The target was a peptidyl-prolyl cis-trans isomerase.

Target sequence: MLNQKVLTIALLSLFTAVSPVQAKSLMETNAAAGTAFMEKNGKLDGVKTTKSGLQYKVIKAGNPDGKKPGSKSKVTVNYEGRHLNGEVFDSSYKRNKPISFKLNRVIKGWTEGLQLMRVGAKYQLFIPPEIGYGTKGAGRAIGPEETLIFDVELLDIN

Starting minibinder sequence: DEIEEAYQEIESIMELAYMIFEYYPEFEEFINEMEMIRFQAYLYTDKESIEEAKEELKEAFEEFLEEVEEEEEQ

The two are predicted to dock like this:
């Protein structure tokens, strides 16, 4: 019974897709919104811009004696990801479950951003699509050419 | 490519999960766990990590289905 319902639902879902015209319009809209946001945001007090186009703001500086991760470090973080309109698409805080990963195996904006941080720090990262999810986006949550905001807290370096 | 195929599989699983969730909204905690795994898969950029996340998502989906089946048997 349930397997049949699941199969039926699966077959129906195979025919839902965004049209090429809608995808191009969304990409252009997101790119324009992101460019406008980053231009304004980069002028705000406390916001720094790196060579890659990453912008960041220090929320909590971390332990003065704490280490910074290298590009191959395994780190443990809490995070909250948001769209430019403020809507949260994911949060490790809501699940009370930090994530761990090697820095050279994640999106470039995170690889660079976390290397700026000392253990105990919390930064806000403003990630343009070139160092984020690009023209493809990520599933339903993140569209093409989206600029994203992440709060990232570096809990540990392994 | 194999990475794109893994992402497509992940999205298919999530679509099925949400379709079932529409009829069983009491299982939100399973959807939240699956969404975490989905996000981690997109955060990763290497094939091995993405495939591992895909397999973890499949396991989480199987657990979700088991709970739904138990609920229907009552």
């Amino acid at each position: 019974m349930l397997n049949q319902k699941v199969l039926t639902i699966a077959l129906l879902s195979l025919f839902t897709a965004v049209s090429p015209v809608q995808a191009k319009s969304l990409m252009e809209t997101n790119a324009a919104a992101g460019t406008a946001f980053m231009e304004k945001n980069g002028k705000l007090d406390g916001v720094k811009t790196t060579k890659s186009g990453l912008q960041y703001k220090v929320i909590k500086a971390g332990n003065p004696d704490g280490k910074k991760p290298g590009s191959k470090s395994k780190v443990t973080v809490n995070y909250e990801g948001r769209h430019l309109n403020g809507e949260v698409f994911d949060s490790s805080y809501k699940r009370n479950k930090p994530i761990s990963f090697k820095l050279n195996r994640v999106i470039k904006g995170w690889t660079e951003g976390l290397q700026l941080m000392r253990v105990g720090a919390k930064y806000q990262l403003f990630i343009p699509p070139e160092i984020g999810y690009g023209t493809k986006g990520a599933g339903r949550a993140i569209g093409p050419e989206e600029t994203l905001i992440f709060d990232v807290e570096l809990l540990d370096i392994n | 490519d194999e990475i794109e195929e893994a992402y497509q599989e992940i999205e298919s699983i999530m679509e099925l999960a949400y379709m079932i969730f529409e009829y069983y909204p009491e299982f939100e905690e399973f959807i939240n766990e699956m969404e975490m795994i989905r996000f981690q898969a997109y955060l990763y950029t290497d094939k091995e990590s993405i495939e591992e996340a895909k397999e973890e998502l499949k396991e989480a989906f199987e657990e979700f289905l088991e709970e739904v089946e138990e609920e229907e048997e009552q």

All structures and binding outcomes reported here came from computation, not from experiment.

When binder Leu43, in helix 2, was mutated to Glu, binding was predicted to be far poorer. Leucine had rested against target Phe101, Val106, Ile107 and Trp110, with a backbone hydrogen bond to Ile107. The mutant could not be placed reliably, probably because this hydrophobic pocket disfavored a charge.

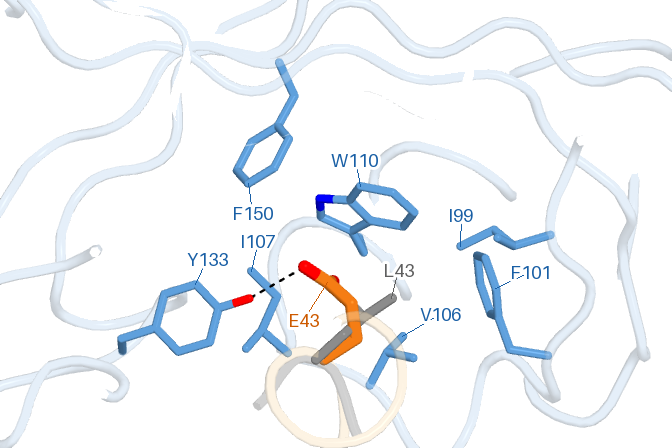
Binder Leu43 (gray, old) to Glu (orange, new), with target residues in blue, including Phe101, Val106, Ile107 and Trp110. In every panel, a dashed line is a polar contact in that particular model; a bond that most other predictions lack is treated as absent in the text.

With Gln40 to Leu, also in helix 2, predicted binding went up. Glutamine had contacted target Ile99, whereas leucine also reached Phe101, a nonpolar surface that plausibly suited it better. Binder Tyr44 gained contact with target Arg105 and Val106, while binder Glu11 left target Gly139. This design became the parent.

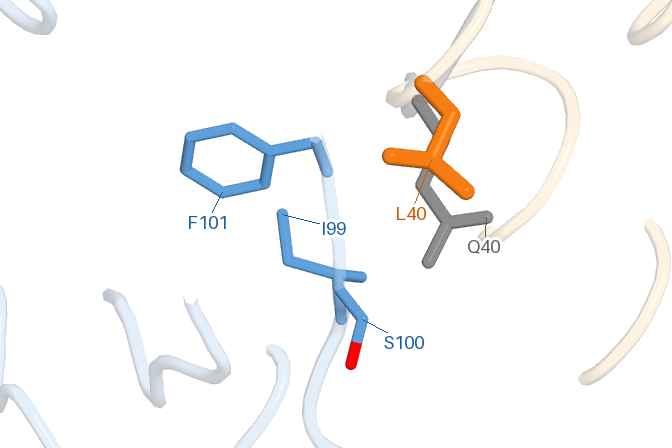
Gln40 to Leu, beside target Ile99, Ser100 and Phe101.

Under Leu40 to Gly, modelled affinity fell sharply. Glycine, lacking a side chain, kept no stable contact with target Ile99 or Phe101, and its flexibility may also have weakened the helix.

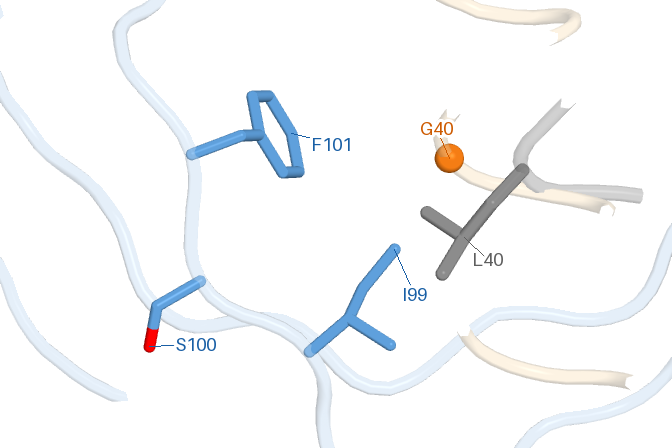
Leu40 to Gly, beside target Ile99, Ser100 and Phe101.

The design bearing Phe39 to Tyr was predicted to perform far below the parent. In helix 2, phenylalanine had lain among target Tyr79, Asp90, Ile99, Trp110 and Phe150. Tyrosine kept only Asp90 of these and met Phe89 and Ala141 instead, while binder Leu40 lost target Phe101. The largely aromatic pocket apparently could not accommodate the added hydroxyl.

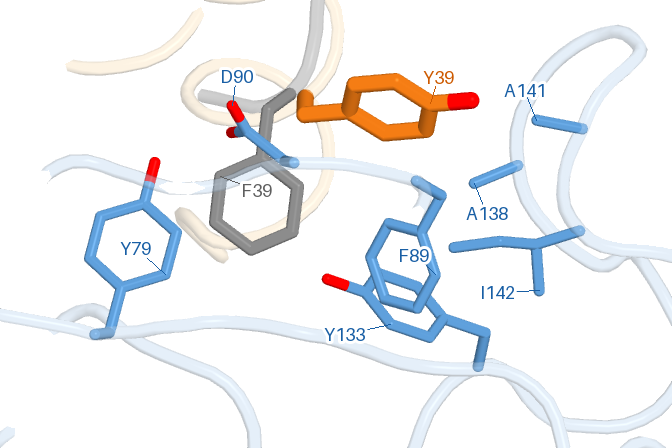
Phe39 to Tyr, with target residues including Tyr79, Phe89, Asp90 and Ala141.

Once Met36 to Lys was introduced in helix 2, computed affinity was higher. Both side chains lay against target Lys97 and Ile99, and binder Asn32 gained contact with Lys97. Lysine's hydrocarbon stem could plausibly substitute for methionine, but the contacts did not clearly explain the gain. The mutation was carried forward.

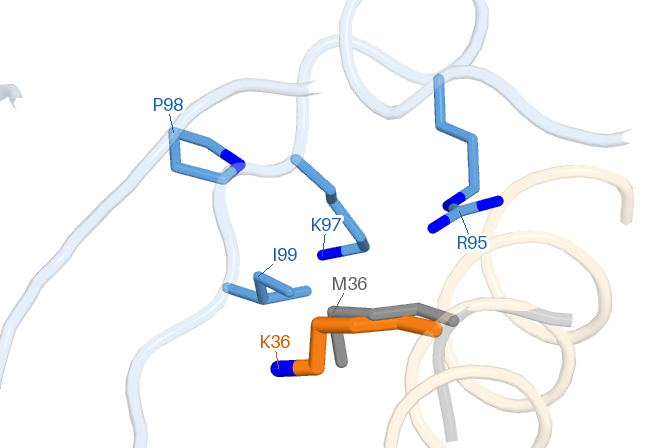
Met36 to Lys, near target Arg95, Lys97, Pro98 and Ile99.

When Glu29 to Arg and Leu43 to Ser were combined, binding was expected to be much poorer. In helix 2, Glu29 had only grazed target Lys97, and arginine made no lasting contact. Serine kept the backbone bond to target Ile107 and hydrogen-bonded to Tyr133, but lost leucine's hydrophobic contacts. Binder Lys36 also came near the like charge of target Lys97. The emptied pocket was a likely cause, although neither mutation was tested alone.

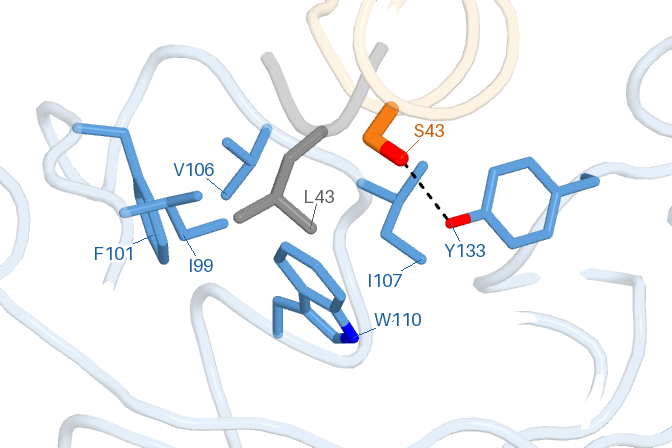
Leu43 to Ser, with target Phe101, Val106, Ile107, Trp110 and Tyr133.

With Glu35 to Gln in helix 2, predicted binding stayed about level. Both residues leaned against target Arg95, suggesting that this contact did not depend on a negative charge. The parent was retained.

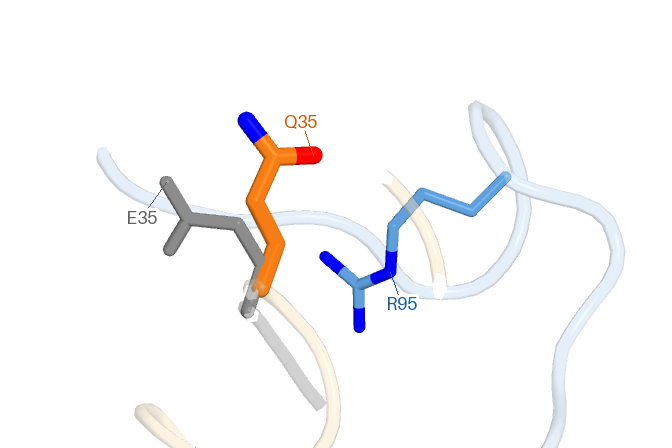
Glu35 to Gln, beside target Arg95.

Under Ser12 to Ala, modelled affinity held steady. Neither residue at this helix 1 position engaged the target consistently, so the hydroxyl had no evident role in binding. The mutation was not adopted.

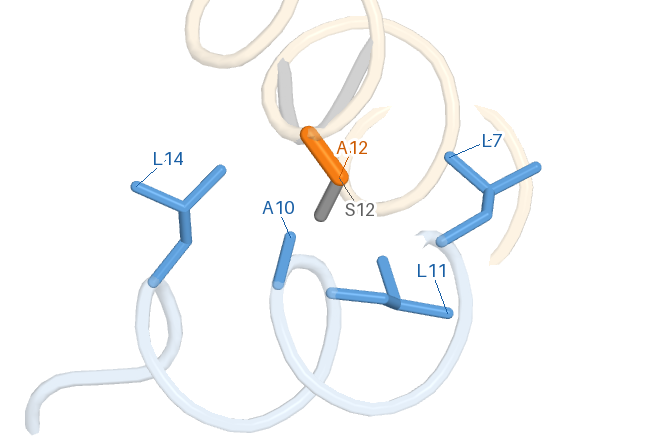
Ser12 to Ala, with the old binder overlaid on the new pose, near target Leu7, Ala10, Leu11 and Leu14.

The design bearing Asp46 to Phe underperformed the parent in the predictions. Aspartate, in the loop after helix 2, had only brushed target Arg105, whereas phenylalanine lay against it. The closer contact did not account for the decline, though losing a negative charge near arginine may have contributed.

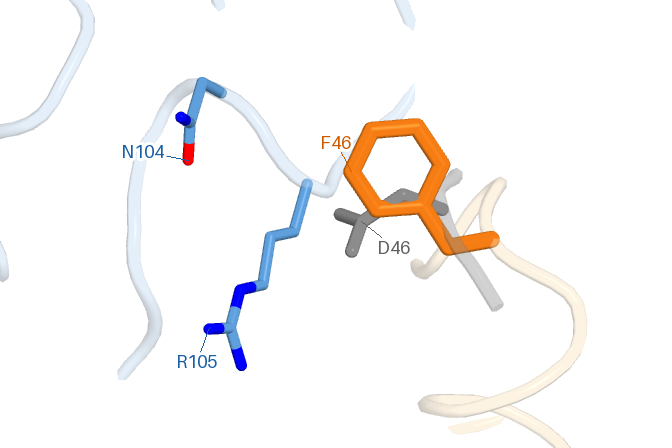
Asp46 to Phe, near target Asn104 and Arg105.

Once Ile37 to Leu was in place, computed affinity was essentially unchanged. Although in helix 2, this position made no persistent target contact with either residue. Binder Asn32 lost contact with target Lys97 at no apparent cost, and the parent was kept.

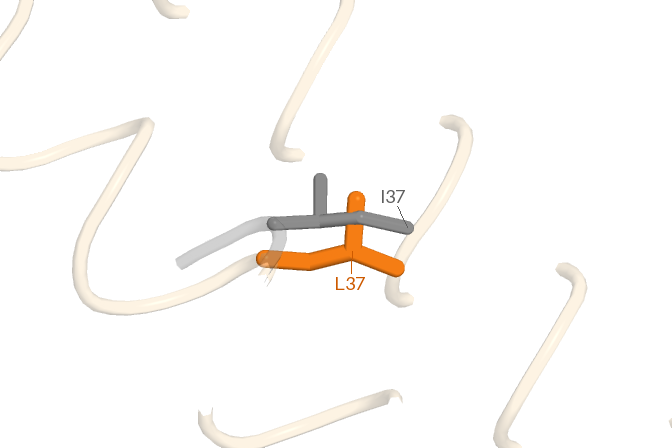
Ile37 to Leu, with no target residue close enough to be drawn.

When Leu43 was mutated to Val, binding was predicted to be far poorer. Valine kept target Val106, Trp110 and the backbone hydrogen bond, but lost packing with Phe101 and Ile107. Binder Tyr44 also parted from target Val106. The shorter side chain probably underfilled the pocket.

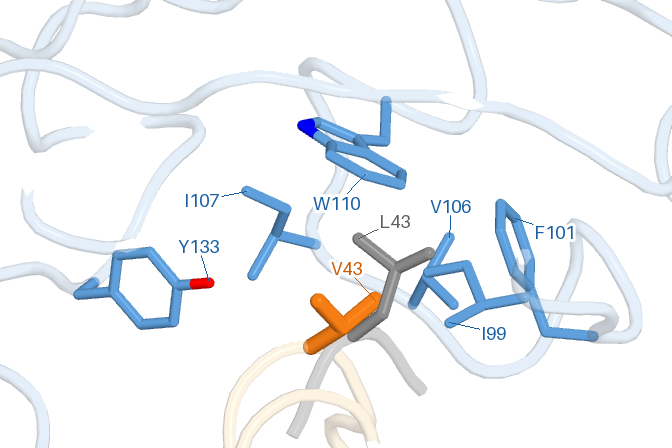
Leu43 to Val, with target Phe101, Val106, Ile107 and Trp110.

With Leu43 to Ile, predicted binding went down, though less than with valine. Isoleucine preserved the backbone bond and the contacts with target Val106, Ile107 and Trp110, but missed Phe101. Because it matched leucine in size, branching nearer the backbone was the likely drawback.

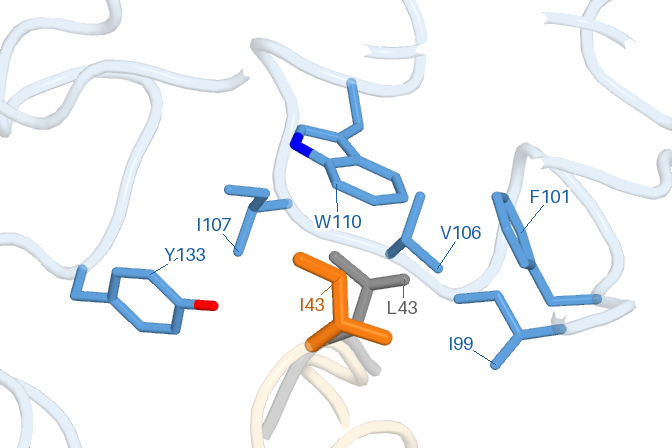
Leu43 to Ile, with target Phe101, Val106, Ile107 and Trp110.

Under Leu40 to Ile, modelled affinity dropped. Isoleucine stayed against target Ile99 but no longer reached Phe101. Glutamine and glycine had also lacked that contact, supporting the inference that leucine's advantage here lay in reaching the aromatic ring.

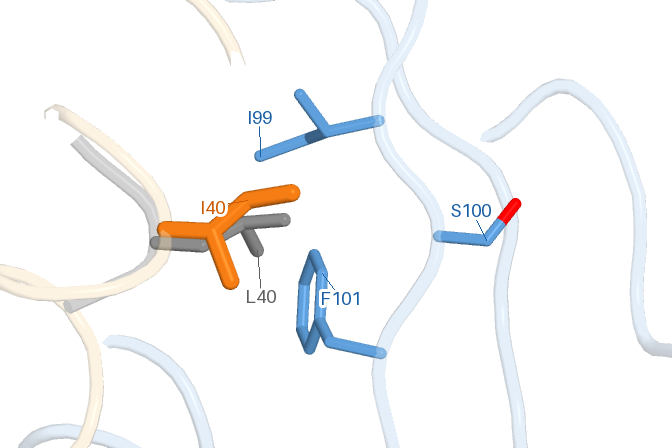
Leu40 to Ile, beside target Ile99, Ser100 and Phe101.

The design bearing Leu43 to Phe fell far short of the parent in predicted binding. Phenylalanine retained all of leucine's partners, but the binder shifted. Binder Glu33 lost its salt bridge to target Lys97, binder Asn32 left target Arg95 and Lys97, and binder Arg38 approached the like charge of target Arg140. The ring seemed too bulky to fit without displacing the helix, and new contacts with target Arg95 and Phe89 evidently did not compensate.

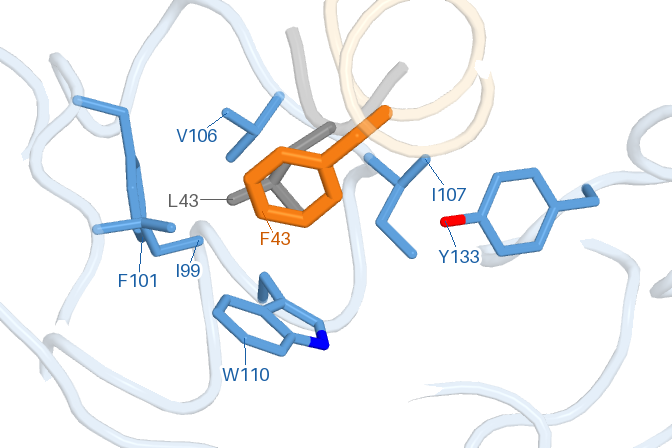
Leu43 to Phe, with target Phe101, Val106, Ile107 and Trp110.

Once Leu40 to Gly was introduced again, now in the parent carrying Lys36, computed affinity was much lower. This time no dependable bound arrangement emerged, consistent with a need for leucine's contacts with target Ile99 and Phe101.

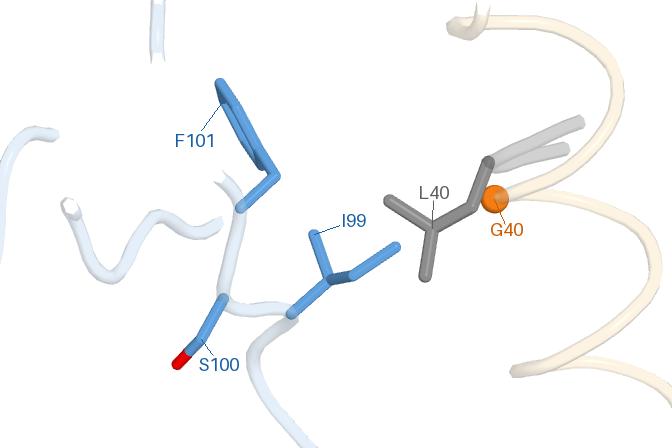
Leu40 to Gly, shown with target Ile99, Ser100 and Phe101.

When Tyr7 to His and Asn32 to Asp were made together, binding was predicted to be better. Position 7, in helix 1, had no sustained target contact before or after. Position 32, in helix 2, remained against target Arg95 and Lys97, whose positive charges could have favored aspartate. Neither mutation was isolated, so the gain could not be assigned to either, and both entered the parent.

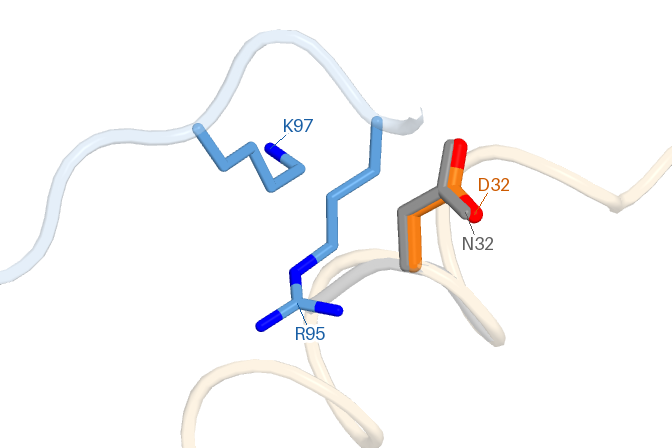
Asn32 to Asp, beside target Arg95 and Lys97.

With Glu15 to Gln in helix 1, predicted binding hardly moved. Glutamate had made no regular target contact, and glutamine merely skimmed target Leu14, presumably too lightly to matter. The parent was retained.

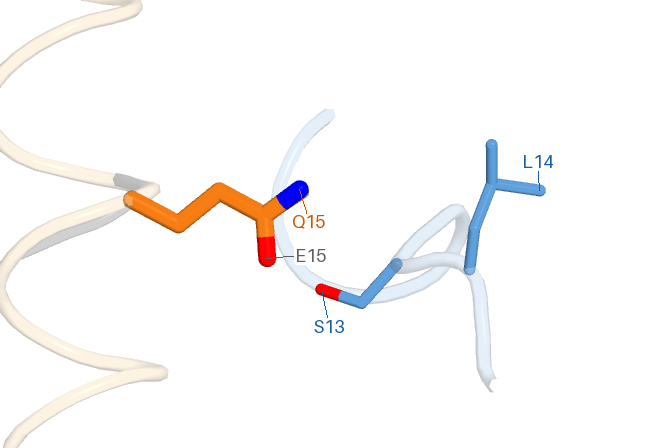
Glu15 to Gln, with the old binder overlaid on the new pose, near target Ser13 and Leu14.

Under Glu73 to Asn, modelled affinity remained about the same. Neither residue, near the end of helix 3, held any contact with the target. Binder Phe39 regained contact with target Asp90 without evident benefit, and the mutation was not kept.

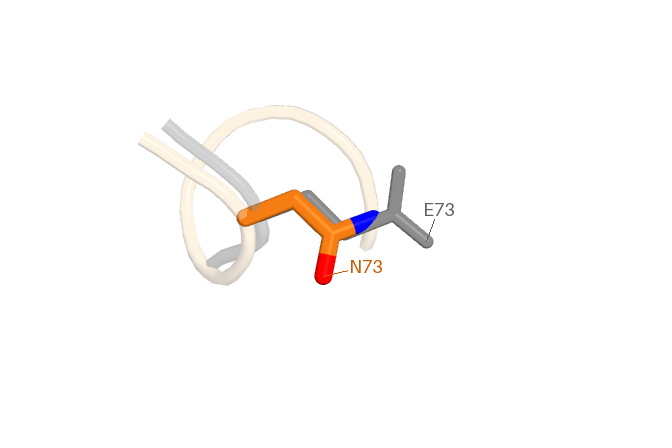
Glu73 to Asn, with no target residue within drawing range.

The best design overall carried Tyr7 to His, Asn32 to Asp, Met36 to Lys and Gln40 to Leu. It was predicted to bind far better than the starting design, and its interface was modelled with confidence.

Final sequence: DEIEEAHQEIESIMELAYMIFEYYPEFEEFIDEMEKIRFLAYLYTDKESIEEAKEELKEAFEEFLEEVEEEEEQ

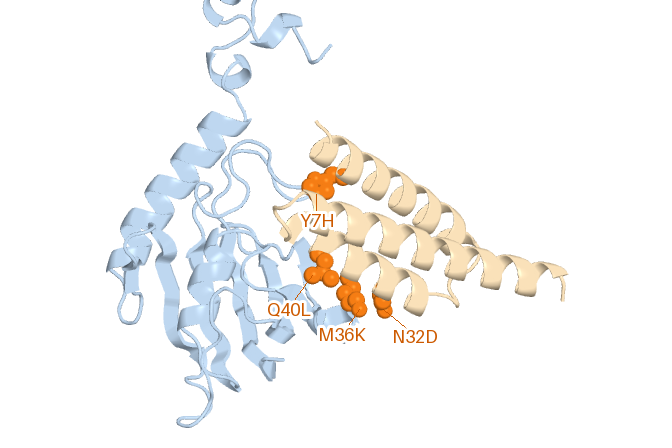
The final complex, with the target in pale blue, the binder in pale orange and side chains differing from the start as orange spheres.

Overall, the predictions favored a closely fitted hydrophobic face on binder helix 2. They preferred phenylalanine at position 39, against target Tyr79, Ile99, Trp110 and Phe150; leucine at 40, spanning target Ile99 and Phe101; and leucine at 43, among target Phe101, Val106, Ile107 and Trp110. Binder Tyr42 and Tyr44 extended this face, and the backbones of binder Leu43 and Thr45 hydrogen-bonded to target Ile107 and Arg105, respectively.

At the edge, the favored design faced target Arg95 and Lys97 with acidic residues. Binder Glu29 and Glu33 formed salt bridges to Lys97, with binder Asp32 alongside, and binder Asp1 paired with target Lys136. Acidity was not required throughout, since glutamine was tolerated at binder position 35 and lysine was preferred to methionine at 36. Conservative changes at binder positions 12, 15, 37 and 73 made little difference.

The predictions argued against a ring hydroxyl at binder position 39, against glycine, glutamine or isoleucine at 40, and against phenylalanine at 46. At position 43, they disfavored a charged, shorter, beta-branched or bulkier replacement for leucine.